Designing a nanobody against a bacterial VOC domain-containing protein

The starting design is a 116-residue nanobody (VHH) modelled against strands and loops of a bacterial VOC domain-containing protein. All structures and outcomes here are computed, and none comes from measurement.

Target: MSDTTTAATAITGVDATFYLVQDFRRAKAYWCDVMGLTPTLEGDQSVEFTLNDGATFGLYHMSDDSFHASGGVMFTVADVREAVTMYRDRGARIDEEVLDTPFCLMAFGEDTEGNTFILHQRK

Starting nanobody: EVQLQASGGGLVQAGGSLRLSCAASRSIRSIRLLGWYRQAPGKQRELVASIASNGFTEYPDSVKGRFAISRDNAENTVYLQMNSLKPEDTAVYYCNTWGRGGKQFWGQGTQVTVSS

Computed backbone of the complex, before any changes:
Amino acid sequence: MSDTTTAATAITGVDATFYLVQDFRRAKAYWCDVMGLTPTLEGDQSVEFTLNDGATFGLYHMSDDSFHASGGVMFTVADVREAVTMYRDRGARIDEEVLDTPFCLMAFGEDTEGNTFILHQRK
Amino acid sequence: EVQLQASGGGLVQAGGSLRLSCAASRSIRSIRLLGWYRQAPGKQRELVASIASNGFTEYPDSVKGRFAISRDNAENTVYLQMNSLKPEDTAVYYCNTWGRGGKQFWGQGTQVTVSS
């Protein structure tokens, strides 16, 4: 009896991370115009962004009955303090406070739908 | 501001385990970052575990794999599970939060003593 993970069956990566959004037009405008992301794949009720490291981040419309805000995405930025200043100047919903730990710098934000995210800089 | 009280310390043999608790005076659901620090006599306070509001955790190499931070939002409590304890883990352990302006706020500590 074989009960082992093989090369063909193993999870080897994360192809995409996405947020569900209630108002697609509002959310897309935030992530594009405020957060500066450029769409790489667009649908009527969805958008995907390919980030500089090749990762896919996306937004998918969910009706009010099924919608719930989520969180947990940590975005890499080279300089969190500069990013916070720049994005807040554009109207981003990012706390002014930067948390400084022995491991990293973190800034906490959210989008128009209540989805939360972290801007993260490893030390 | 949240008030924090750490407890659960004590004397334990090397190789043993302890679980520390940190009771918060207010809901921890919205607190951005919670942590555990320790301080041995004559040493600087050092971070041994942190947990962000999204569940992301970090540990220094000295405790990675042996210590685990967790949070229970319903009980307003943060835990530190400490396994495979070594005499070098002997210290006063403190829980803390990062608040407005990135300023850290500390509770009173609990003594952990690991005998050889």

Numbering runs sequentially along each chain. In CDR1, R32 forms a salt bridge with target D95 and lies against target F108, while L33 meets target L99 and M106. In CDR2, N54 hydrogen-bonds to the backbone of target G72, and F56 rests on target M74. Nanobody L47, E58 and P60 gather around target F103. In CDR3, W98 covers target L99 and T101. Every substitution is in the nanobody, and each mutant is built on and compared with the incumbent, the best design so far.

1. What does I to T at position 28 do? The mutant is a far poorer predicted binder. This CDR1 isoleucine has no steady target contact, yet with threonine the complex cannot be modelled reliably. The contacts offer no explanation.

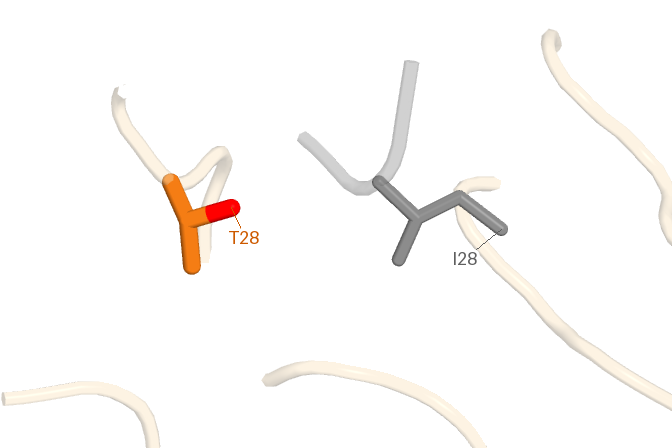
I28T laid onto the earlier pose, with no target residue near enough to draw; close-ups show old side chains gray, new ones orange and target residues blue. Each close-up shows one of several predicted models, with close polar atoms joined by dashes; the text goes by what most predictions agree on, which may be fewer bonds.

2. How do L to Y at position 33 and Y to V at position 59 fare? They underperform badly in silico, leaving the pose uncertain. L33 sits against target L99 and M106, where a hydroxyl may be unwelcome, but CDR2's Y59, which grazes target F103, could also be responsible.

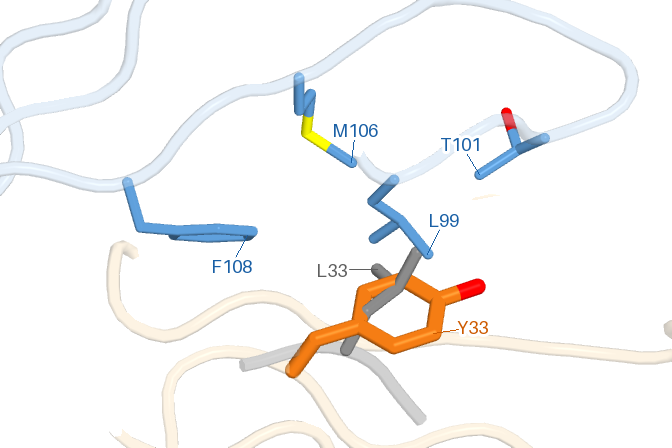
L33Y with target L99, T101, M106 and F108.

3. What follows from N to L at position 54, W to L at position 98 and G to Y at position 102? A much weaker binder is expected, with no dependable pose. Leucine can reproduce neither N54's hydrogen bond to target G72 nor W98's broad ring over target L99. Either loss could matter, as could added bulk at CDR3 position 102.

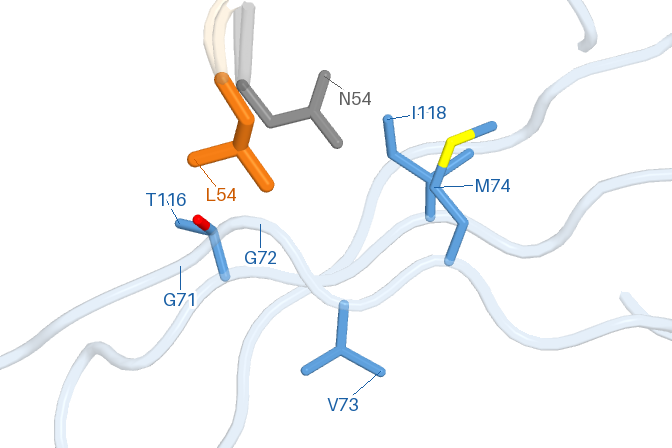
N54L laid onto the earlier pose, with target residues including G72, M74 and I118.

4. What about S to R at position 30, A to V at position 52 and G to V at position 99? This is a better predicted binder and becomes the incumbent. In CDR2, A52 only brushes target F108 and I118, whereas V52 nestles against target M106 and F108, plausibly filling hydrophobic space. The other two positions make no steady contact, though nanobody R100 gains a salt bridge to target D95. Credit cannot be divided.

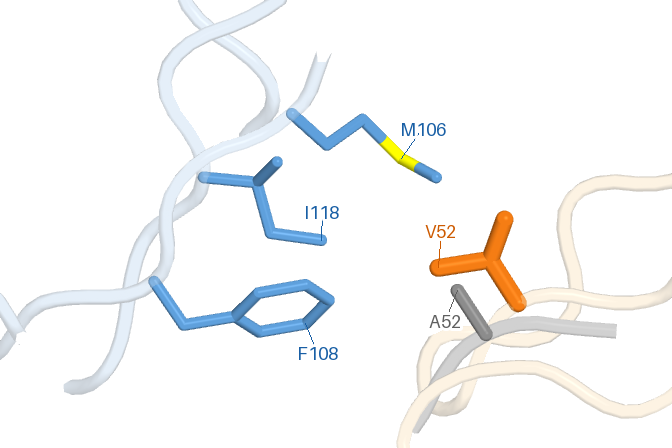
A52V with target M106, F108 and I118.

5. How do W to M at position 98 and G to R at position 102 compare? Predicted binding falls sharply, and no trustworthy pose emerges. Flexible methionine may cover target L99 less well than a ring, or arginine may disturb CDR3 where glycine skims target E97.

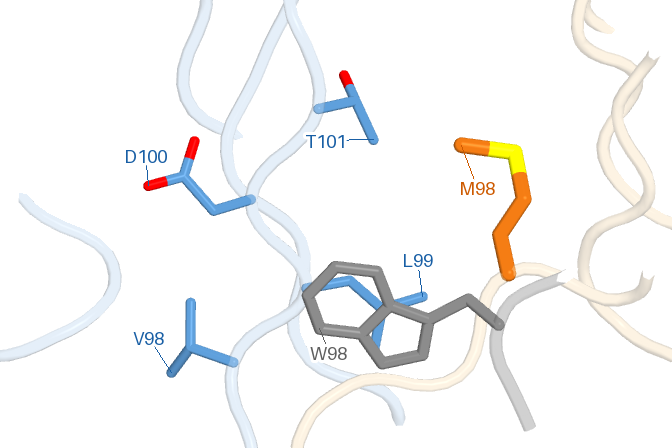
W98M with target V98, L99, D100 and T101.

6. What does I to T at position 28 do on this incumbent? It outperforms in silico and is kept. Neither residue holds a target contact; elsewhere, nanobody R100 settles against target D95 and L33 loosens from target M106. The reversal from mutant 1 suggests dependence on the surrounding sequence, which the contacts leave unexplained.

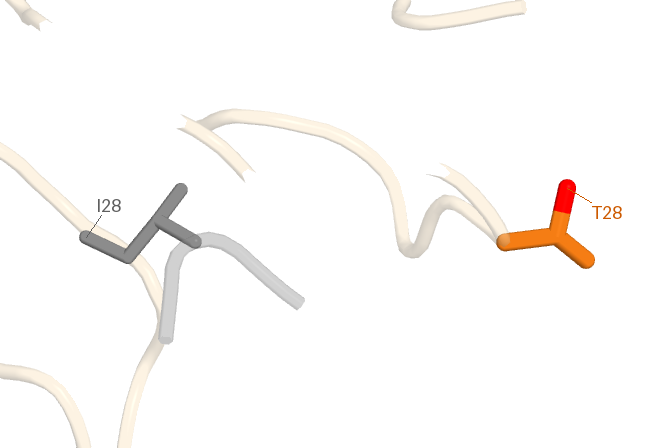
I28T with the old binder laid onto the new pose, and no target residue near enough to draw.

7. What comes of W to Y at position 98 and K to R at position 103? The pair is expected to be a much weaker binder. Tyrosine meets target L99 as tryptophan does, and CDR3 position 103 stays free of steady contact, so the cause is unclear.

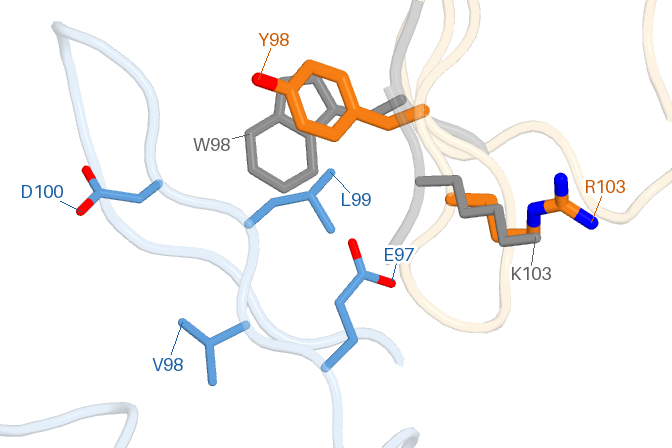
W98Y and K103R with target E97, V98, L99 and D100.

8. And L to F at position 33 with W to Y at position 98? This mutant underperforms by a wide margin in silico. F33 firms up leucine's faint contacts with target L99, T101 and M106, and Y98 adds a hydrogen bond to the backbone of target E97. However, nanobody R100 trades its salt bridge with target D95 for one with target E110, which nanobody R32 also engages. That rearrangement may outweigh the added contacts.

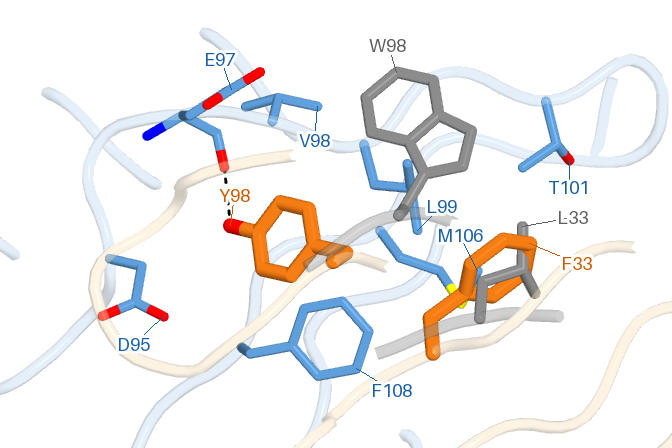
W98Y and L33F with target residues including D95, E97, L99, M106 and F108.

9. What happens with R to E at position 32 and L to F at position 33? A stronger binder is expected, and both substitutions carry forward. F33 again covers target L99, T101 and M106, a largely nonpolar surface suited to its ring. E32 gives up arginine's salt bridge to target D95 but stays against target F108, while nanobody W98 spreads onto target E97, V98 and F108. Removing R32 may leave CDR3 more room, though neither substitution is tested alone.

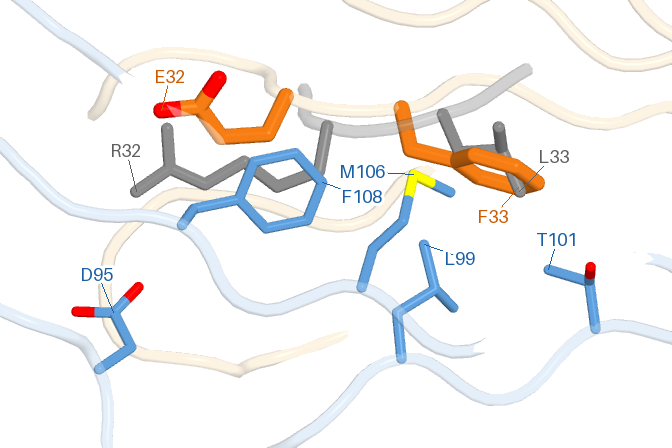
L33F and R32E with target D95, L99, T101, M106 and F108.

10. How do L to F at position 34 and W to Y at position 98 perform? They give a better predicted binder, the new incumbent. CDR1 position 34 has no steady target contact either way. Y98 keeps tryptophan's contacts with target L99 and F108 and adds hydrogen bonds to target D95 and the backbone of target E97. Mutants 7 and 8 also carry Y98, so any benefit may depend on E32 or F34.

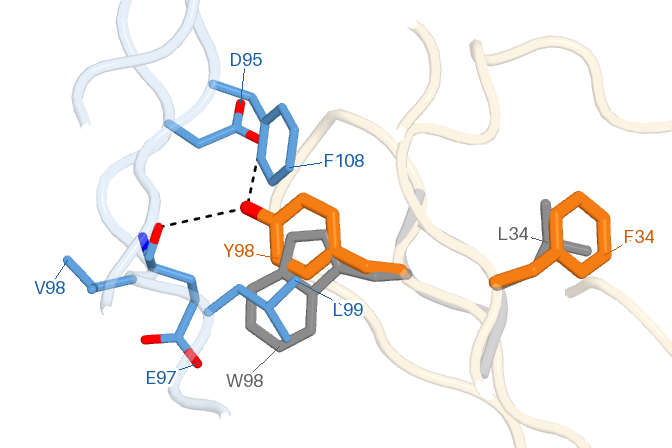
W98Y and L34F with target D95, E97, V98, L99 and F108.

11. What do E to L at position 32 and F to Y at position 56 bring? The result is a far poorer predicted binder. L32 still meets target F108, and Y56 keeps target M74 while adding a hydrogen bond to target R122. The cost may lie in CDR3, where Y98 loses its bond to target D95 and R100 lets go of target R93 and F108.

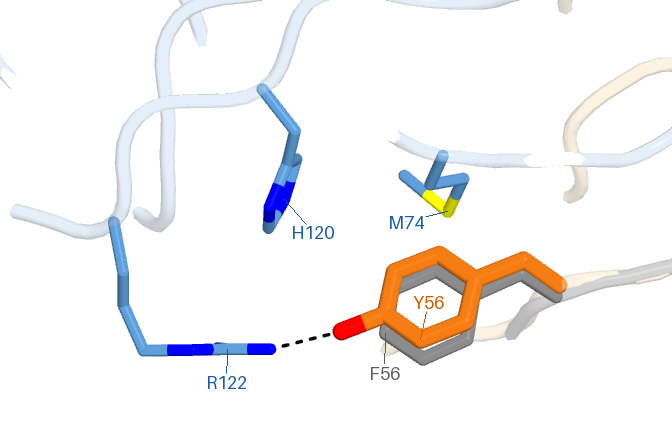
F56Y with target M74, H120 and R122.

12. What about N to S at position 54, Y to W at position 59 and G to D at position 102? Together they underperform heavily in silico. Serine, perhaps too short, loses the hydrogen bond to target G72. W59 only grazes target F103, as tyrosine does. D102 makes no steady contact and may be repelled by target D95 and E97, while nanobody Y98 loses its bond to the latter's backbone.

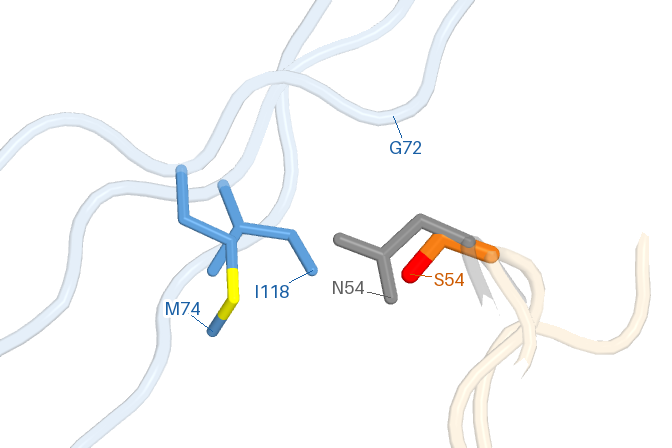
N54S with target G72, M74 and I118.

13. Where do E to I at position 32, G to R at position 101 and G to T at position 102 lead? Expected binding is much weaker. I32 retains target F108, and R101 keeps glycine's backbone bond to target D95 while adding a salt bridge to target E110. Yet T102 has no steady contact, and nanobody Y98 and R100 lose their bonds to the target backbone. Replacing the glycines may distort CDR3.

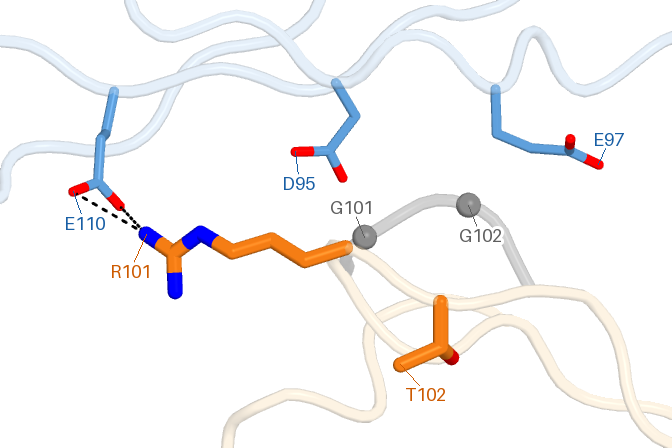
G101R and G102T with target D95, E97 and E110.

14. What is the effect of R to P at position 100 and G to L at position 102? The mutant is a far poorer predicted binder, with an unresolved pose. R100 bridges target D95 and E110, bonds to the backbone of target R93 and lies along target F108 and G109. Proline offers neither that charge nor that reach, and leucine may further constrain the loop.

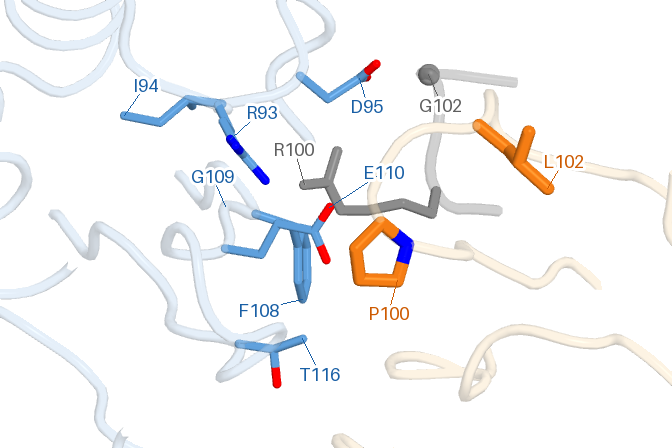
R100P and G102L with target residues including R93, D95, F108 and E110.

15. How do Y to G at position 59 and R to G at position 100 fare? They underperform in silico. Position 59 remains in faint contact with target F103, but G100 merely brushes target D95. Losing arginine's salt bridges is the likelier cause.

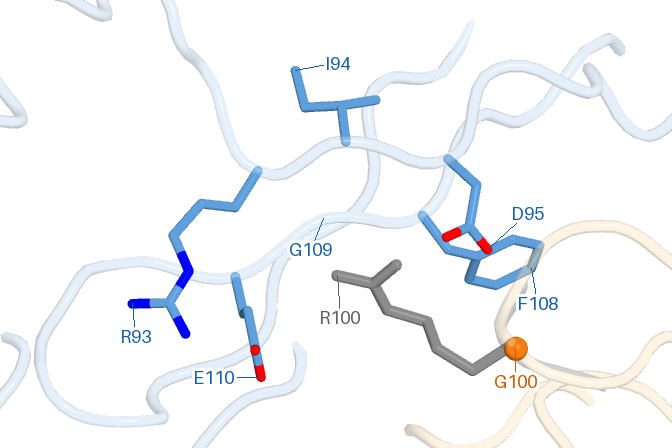
R100G with target residues including R93, D95, F108 and E110.

16. What results from R to G at position 30 and E to N at position 32? A much weaker binder is expected. In the incumbent, R30 rests on target T116, a contact glycine loses. N32 stays against target F108, but nanobody R100 slips off that ring, perhaps because E32's charge helps position it.

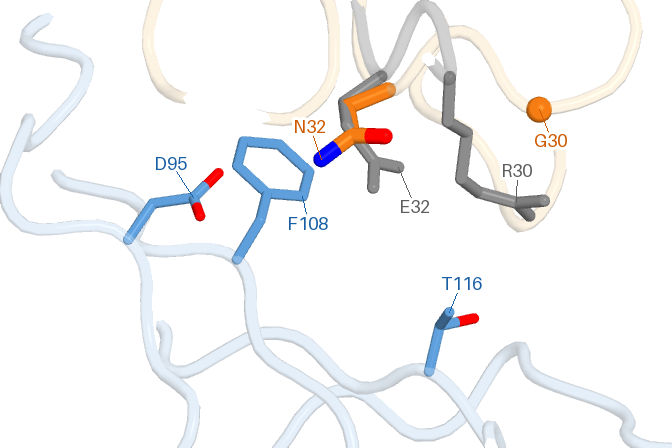
E32N and R30G with target D95, F108 and T116.

The best design is mutant 10, a far better predicted binder than the start, with a confidently modelled interface.

Final nanobody: EVQLQASGGGLVQAGGSLRLSCAASRSTRRIEFFGWYRQAPGKQRELVASIVSNGFTEYPDSVKGRFAISRDNAENTVYLQMNSLKPEDTAVYYCNTYVRGGKQFWGQGTQVTVSS

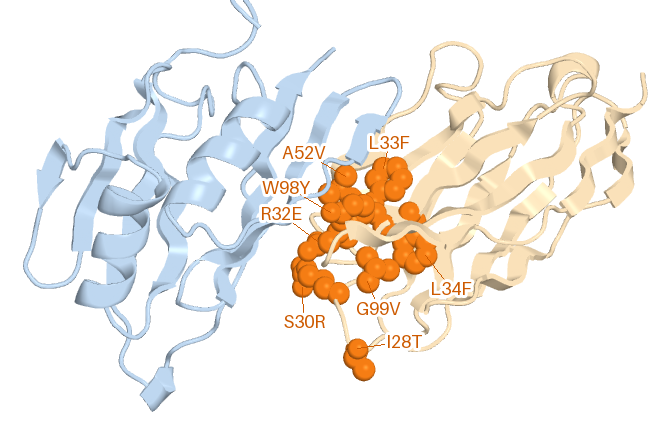
The final complex, with the target pale blue, the nanobody pale orange and side chains that differ from the start as orange spheres.

The predictions favor a binder that covers the hydrophobic patch at target L99, M106 and F108 and satisfies the acidic residues beside it. On the nanobody, that means phenylalanine at 33, valine at 52, tyrosine at 98 (in the company of E32 and F34), and arginine at 100 to bridge target D95 and E110. Around this core, nanobody N54 bonds to target G72, F56 covers target M74, R30 meets target T116, and L47, E58 and P60 hold target F103.

The predictions discourage nonaromatic residues at nanobody position 98 and replacing E32, N54, R100 or G102, although all these changes are tested only alongside others. They also disfavor mutants that gain a new polar contact while losing CDR3's existing bonds around target D95.